# Editing a minibinder against a synthetase anticodon-binding domain

This site mixes two kinds of chemistry: hydrophobic side chains that favor burial, and charges of both signs and exposed backbone that need water or a polar partner. A binder has to cover the first without stranding the second. The target is an aminoacyl-tRNA synthetase class I anticodon-binding domain-containing protein from Candidatus Levybacteria, and the binder has 77 residues.

Target sequence: MIRLAQSRMRKLSDFKDLVIKSPSKELSAKDKEIALKLFNKLSKLEVKQWNEEKILQTLRDIKNNEGISMKDIYFVITGREQGLPLIETMVRIEGRENILKKLQERSS

Starting binder: SYLEIRDRLREAGFLAYQGFDDDDPDTVILAVVPADDEDELVGLIKMDMDGDDAEAIAFLNPNADEDNIEALEEALQ

Predicted complex (target, then binder):
Amino acid sequence: MIRLAQSRMRKLSDFKDLVIKSPSKELSAKDKEIALKLFNKLSKLEVKQWNEEKILQTLRDIKNNEGISMKDIYFVITGREQGLPLIETMVRIEGRENILKKLQERSS
Amino acid sequence: SYLEIRDRLREAGFLAYQGFDDDDPDTVILAVVPADDEDELVGLIKMDMDGDDAEAIAFLNPNADEDNIEALEEALQ
Repeated sequence: MIRLAQSRMRKLSDFKDLVIKSPSKELSAKDKEIALKLFNKLSKLEVKQWNEEKILQTLRDIKNNEGISMKDIYFVITGREQGLPLIETMVRIEGRENILKKLQERSS
Repeated sequence: SYLEIRDRLREAGFLAYQGFDDDDPDTVILAVVPADDEDELVGLIKMDMDGDDAEAIAFLNPNADEDNIEALEEALQ
């Protein structure tokens, strides 16, 4: 269900900080553990299962089972705290092979 | 749901960029711009990616083009 809510107006520059650029950051030891968990679950998906609905559900399952935030998942997968939509990045922009290679590299 | 909202935005001629709420790392914020003018912020949509029934809350930018604001409102009905 979608609702429109009255809220305080934000400056245009604040909104642009969400979309234009976030710097890459180095991964912590915790982030490397998250990368391994993501790799282990996502590598089990076959090429035909690498679609938006299956990927979203897989990430939800990991979040709920491992107690990992969506922000941490986003950061570990993209290297950034904000930017392009996560699911579109994983499925349409980069694809299965690039995402799995990145996660494997980041898990060590 | 997240994918339904994303599809509605795309059908209405918008693009979305993704960030997260400063106070809640499980709350997604989508920054909505027109596909033909990515410098115009039309609105923000806050939602939980976790639930299909999760409530989404939209915040409209009153300084955006009135036609784009109306289109976003219609897409989110």

All structures and outcomes here are computed, not measured.

## Q18Y

Binder Q18, in the first strand, lies against target Y74 and P85. Its backbone hydrogen-bonds to that of target G83, and its side chain to the backbone of target L86.

With Q18Y, predicted binding drops, and the starting design remains the running best. The variant has no reliable placement on the target. A tyrosine ring probably cannot reproduce the amide's hydrogen bond in the same space.

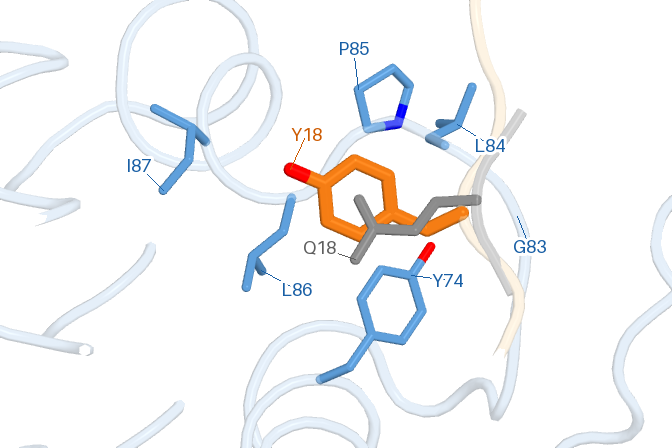
Binder Q18Y near target Y74, G83, P85 and L86, with the old side chain gray, the new one orange and target residues blue. In every panel, a dashed line is a polar contact in that particular model; the text goes by what most predictions agree on, which may be fewer bonds.

## E38L

Binder E38 sits in a loop and has no persistent contact with the target.

Variant E38L shows a predicted gain in affinity and becomes the running best. The leucine only grazes target F15. Removing a charge near a hydrophobic surface may help, but so light a contact explains little.

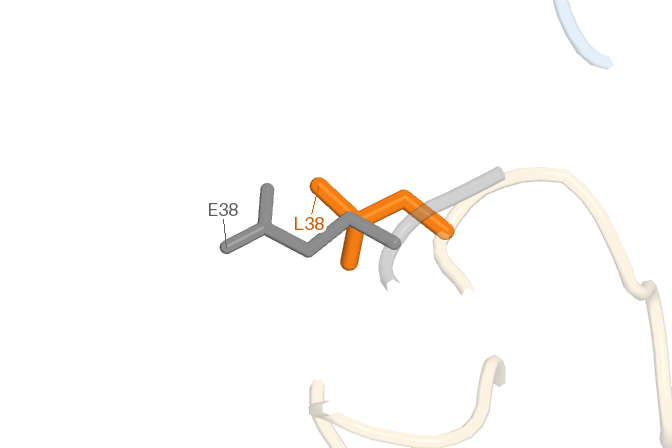
Binder E38L, with no target residue close enough to be drawn.

## P62E

Binder P62, another loop residue, also lacks a steady partner on the target.

P62E severely undermines the modelled interaction and is set aside. No dependable pose emerges, and the contacts offer no explanation.

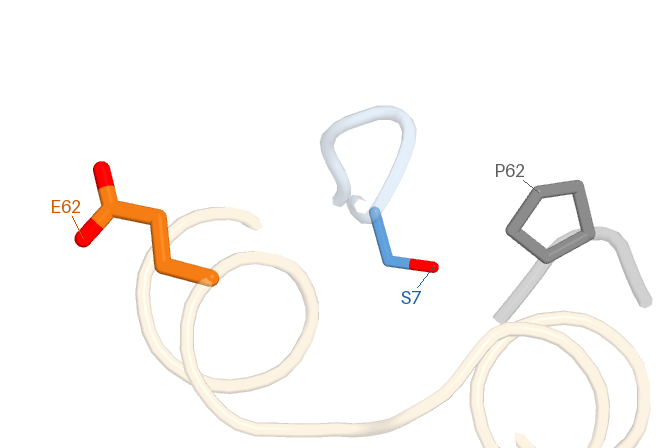
Binder P62E near target S7, with the variant laid onto the earlier design's pose.

## Y17F

Binder Y17, in the first strand, rests on target F15, V19 and L84.

Introducing Y17F leaves predicted affinity about the same, so tyrosine stays. The phenylalanine keeps target F15 and L84 but loses V19. The ring seems to matter more than the hydroxyl on this hydrophobic patch.

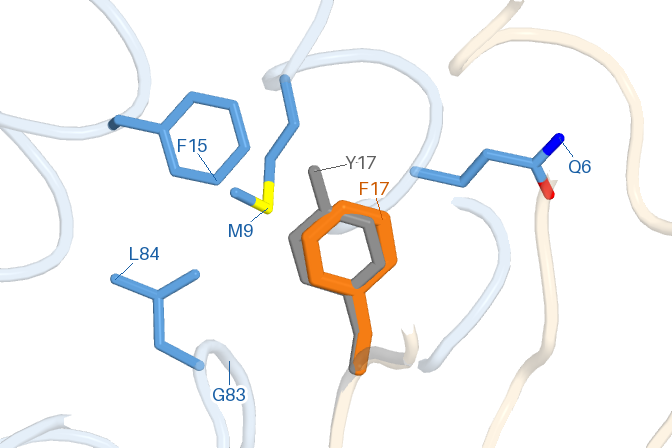
Binder Y17F near target F15, G83 and L84, with the old binder laid onto the new pose.

## D26S and L41Y

Both edits fall in binder loops. D26 forms a salt bridge with target K63 and a hydrogen bond to the backbone of target M70, while L41 leans on target F15.

The binder bearing both is predicted to underperform the running best, and neither is kept. S26 merely brushes target K63 and loses both polar links. Y41 moves to target L12, while binder L44 picks up target F15. Serine may be too short, but the two effects cannot be separated.

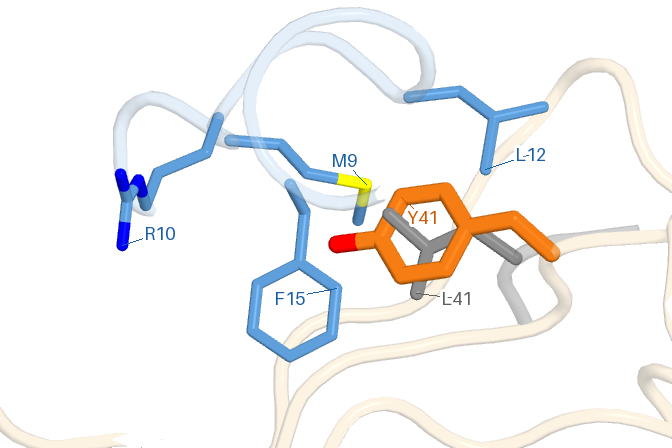
Binder L41Y near target M9, L12 and F15.

## A16E

Binder A16, in the first strand, makes only glancing contact with target P85.

Predicted binding rises with A16E, which joins E38L in the running best. The longer side chain now rests on target P85, although its charge lies near target E88. Binder F59 gains target M9, and two like-charge approaches disappear: binder D7 to target E52, and binder R10 to target R92. Better packing and less repulsion elsewhere plausibly outweigh the new charge conflict.

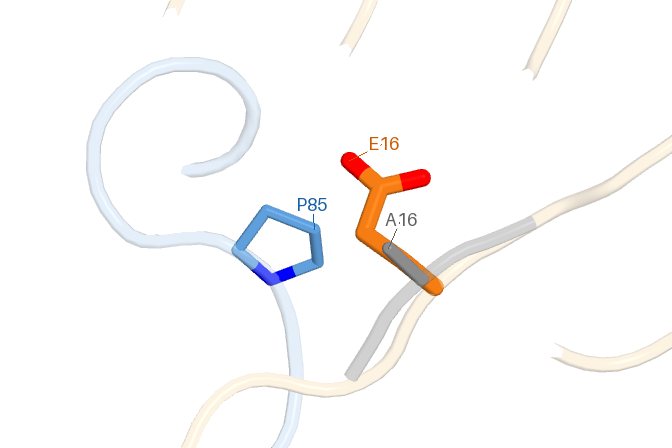
Binder A16E beside target P85.

## F59Y

Binder F59, in the fourth strand, lies against target S7 and M9.

Variant F59Y gives essentially no change in predicted affinity and is not adopted. The tyrosine keeps target S7 and exchanges M9 for A5. Binder A58 gains a backbone hydrogen bond with target A5, and binder E73 meets target L4. These rearrangements appear to balance out.

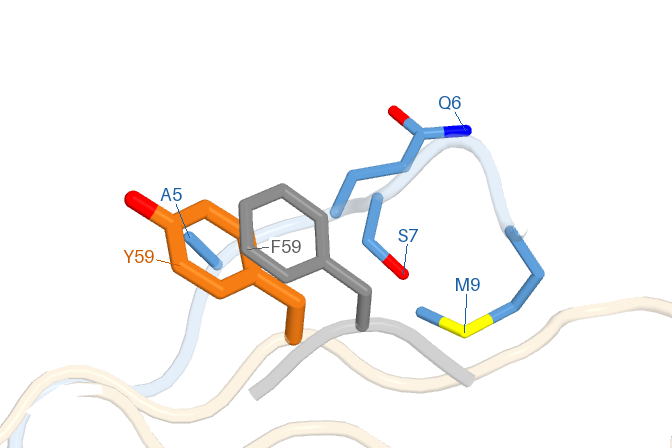
Binder F59Y near target A5, S7 and M9.

## L3N

Binder L3, in the first helix, nestles against target E52, E53 and L56.

L3N undermines the predicted interaction, so leucine is retained. The asparagine still touches target L56 and hydrogen-bonds to the backbone of target E52, and binder R6 gains a salt bridge with target E88. However, both like-charge approaches relieved by A16E return, and the binder's E16 and F59 lose target P85 and M9, respectively. The new polar links seem a poor trade for leucine's packing.

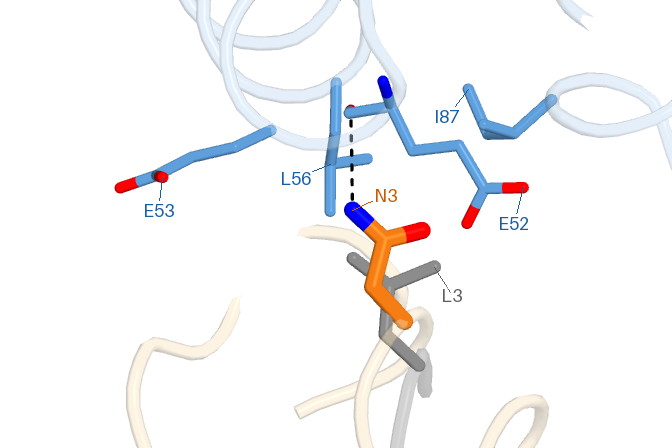
Binder L3N near target E52, E53, L56 and I87.

## Y2L

Binder Y2, in the same helix, lightly touches target L56, P85 and I87.

Introducing Y2L lowers predicted affinity, and the edit is discarded. The leucine holds no lasting contact. Small gains elsewhere, including binder L3 against target I87, do not compensate. The larger ring may be needed to reach this surface.

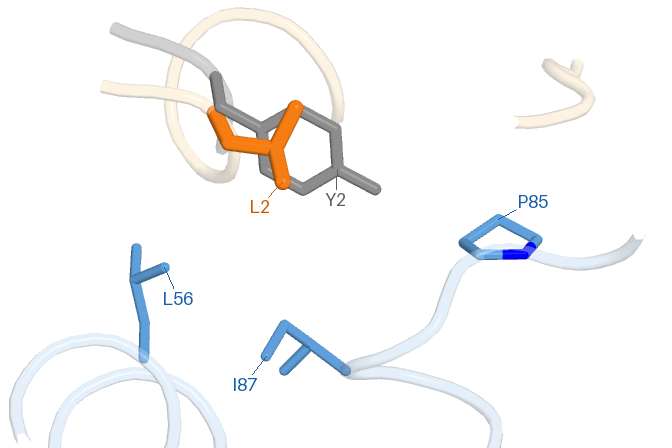
Binder Y2L near target L56, P85 and I87.

## D26N and P62E

Binder D26 still pairs with target K63 and bonds to the backbone of target M70, while binder P62 has no regular target contact.

The binder bearing both edits is predicted to outperform the running best and replaces it. The pose shifts, and binder I29 reaches target I2. N26 gives up the salt bridge but keeps the backbone hydrogen bond and lies against target K63 and S69. E62 finds no steady partner.

Unlike serine, asparagine preserves aspartate's shape, so that hydrogen bond may matter more than the charge. Still, neither edit can take sole credit. P62E fared very badly alone, before A16E was present, so its effect appears to depend on context.

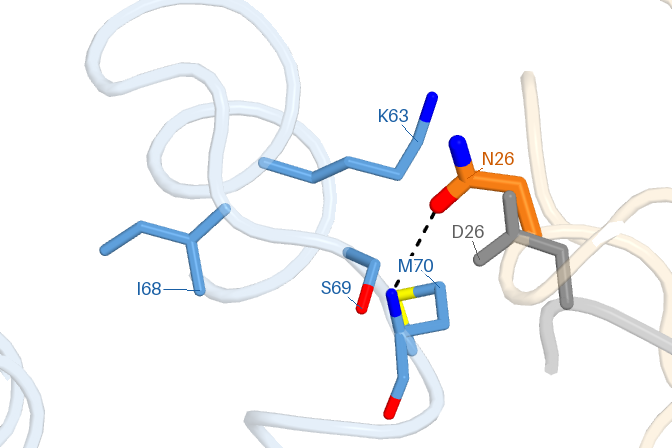
Binder D26N near target K63, S69 and M70.

## E16I and D21T

Binder E16 rests on target P85, and binder D21, in a loop, has no consistent contact.

With this pair, predicted binding drops sharply, and the running best stands. I16 still covers target P85 and T21 skims target K71, but the pose moves and binder I29 loses target I2. Touching the proline is apparently not sufficient, though either edit could be responsible.

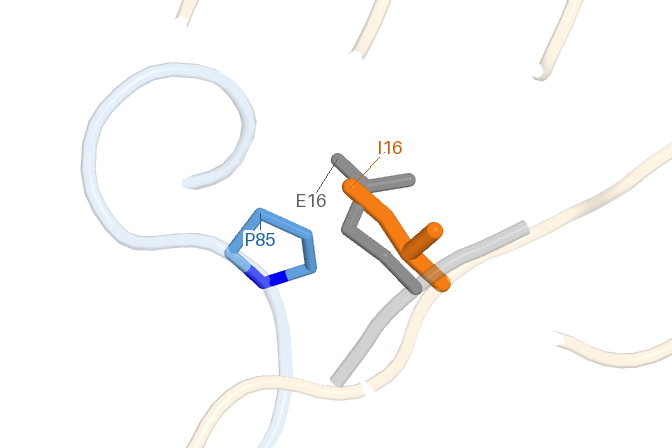
Binder E16I beside target P85.

## F20Y

Binder F20, in the first strand, sits against target M70, K71 and Y74.

Variant F20Y shows a large predicted loss in affinity and is rejected. Its placement is uncertain, so no new contacts can be trusted. A snug, largely nonpolar site may offer neither room nor a partner for the hydroxyl.

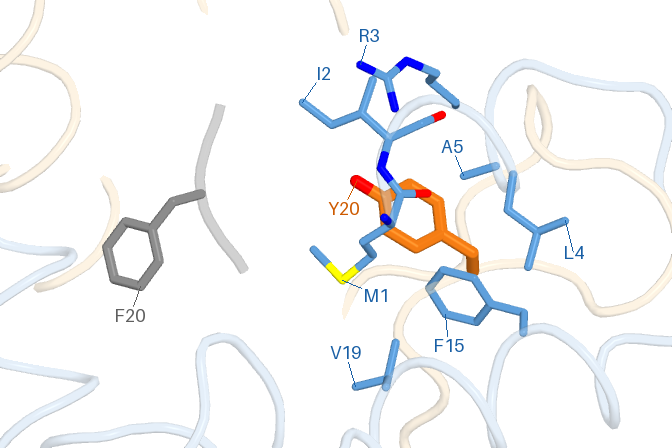
Binder F20Y near target I2, R3, F15 and V19, with the variant laid onto the earlier design's pose.

## D39F

Binder D39, in a loop, forms a salt bridge with target K16.

D39F badly undermines the predicted interaction, so aspartate stays. No convincing complex forms. Phenylalanine cannot supply the charge pair, and its bulk may also disturb the loop.

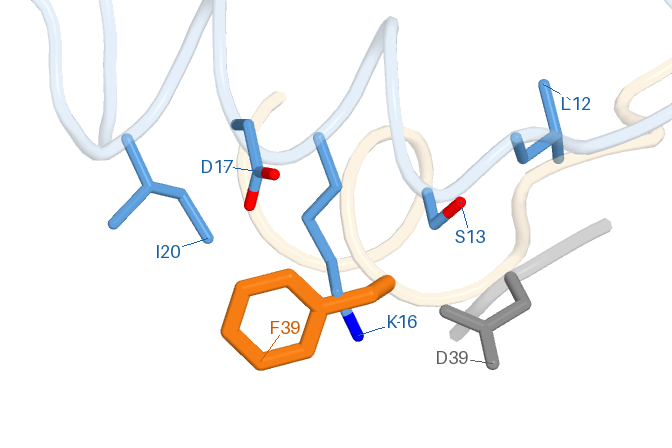
Binder D39F near target L12, K16 and I20, with the variant laid onto the earlier design's pose.

## R10H

Binder R10 extends from the first helix to a salt bridge with target E88.

Introducing R10H greatly lowers predicted affinity, and arginine is kept. The binder no longer settles into a credible pose. Histidine is shorter and mostly neutral, so it probably cannot sustain the bridge.

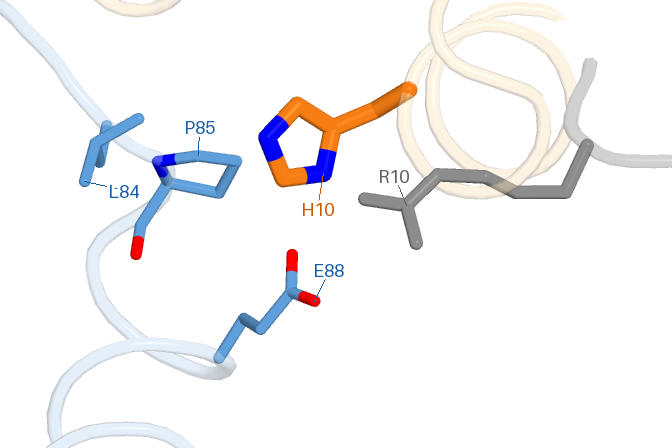
Binder R10H near target L84, P85 and E88, with the variant laid onto the earlier design's pose.

## L44M and D50E

Binder L44, in the third strand, contacts target A5. Binder D50, in a loop, hydrogen-bonds to target R60 through its backbone and forms a salt bridge with target K63.

The binder bearing both is predicted to fall far short of the running best, and neither is carried forward. Its pose is unreliable. Both edits preserve chemical class while adding length and flexibility, which suggests that geometry matters at one or both positions.

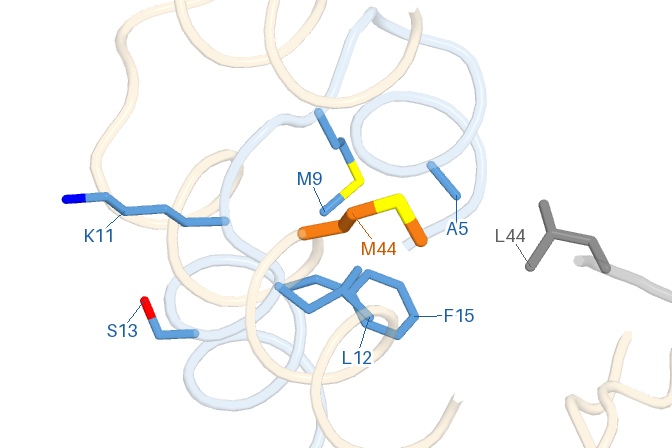
Binder L44M near target A5, M9, L12 and F15, with the variant laid onto the earlier design's pose.

## Q18E and E40T

Binder Q18 retains its packing against target Y74 and P85 and its hydrogen bonds to target G83 and L86. Binder E40, in a loop, has no stable contact.

Given these edits, predicted binding falls steeply, and both are dropped. No trustworthy pose results. Glutamate keeps glutamine's shape but loses its donor group and brings charge into a packed site. That would fit the Q18Y result in pointing to the amide, although E40T may contribute.

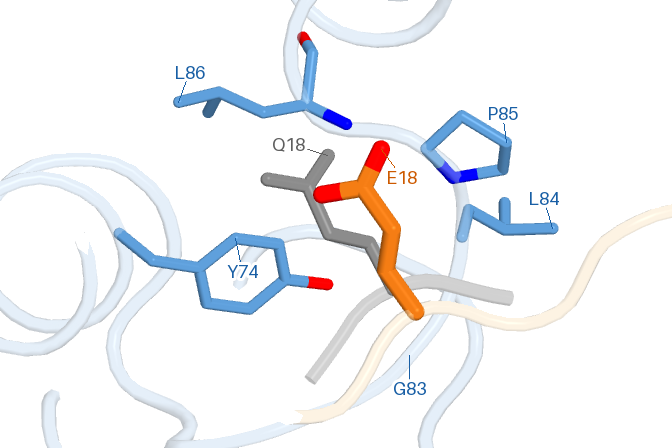
Binder Q18E near target Y74, G83, P85 and L86.

## What the predictions favor

The overall best carries A16E, D26N, E38L and P62E. It is predicted to bind far better than the starting design, with a confidently modelled interface.

Final binder: SYLEIRDRLREAGFLEYQGFDDDDPNTVILAVVPADDLDELVGLIKMDMDGDDAEAIAFLNENADEDNIEALEEALQ

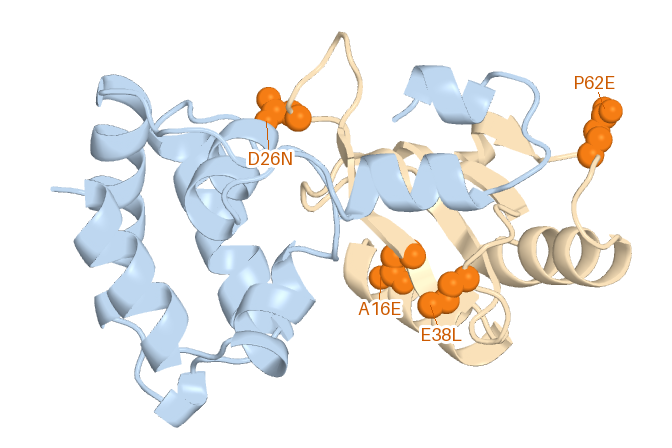
The final complex, with the target pale blue, the binder pale orange and side chains that differ from the start as orange spheres.

The predictions favor a first strand with glutamine at binder position 18, bonding to the target backbone, and phenylalanine at 20, against target M70, K71 and Y74. Either tyrosine or phenylalanine serves at binder positions 17 and 59. Glutamate beats alanine at 16, over target P85, and leucine beats glutamate at 38. The first helix does best with tyrosine at 2 and leucine at 3, both against target L56.

Around this packing, the favored charge pairs are binder R10 with target E88, binder D39 with target K16 and, less certainly, binder D50 with target K63. Binder N26 keeps a hydrogen bond to the backbone of target M70, though its benefit is seen only together with E62.

The changes to avoid in the binder are replacing the amide at 18, adding a hydroxyl at 20, shrinking 2, making 3 polar and removing the charges at 10 or 39. P62E should not be assumed to help on its own.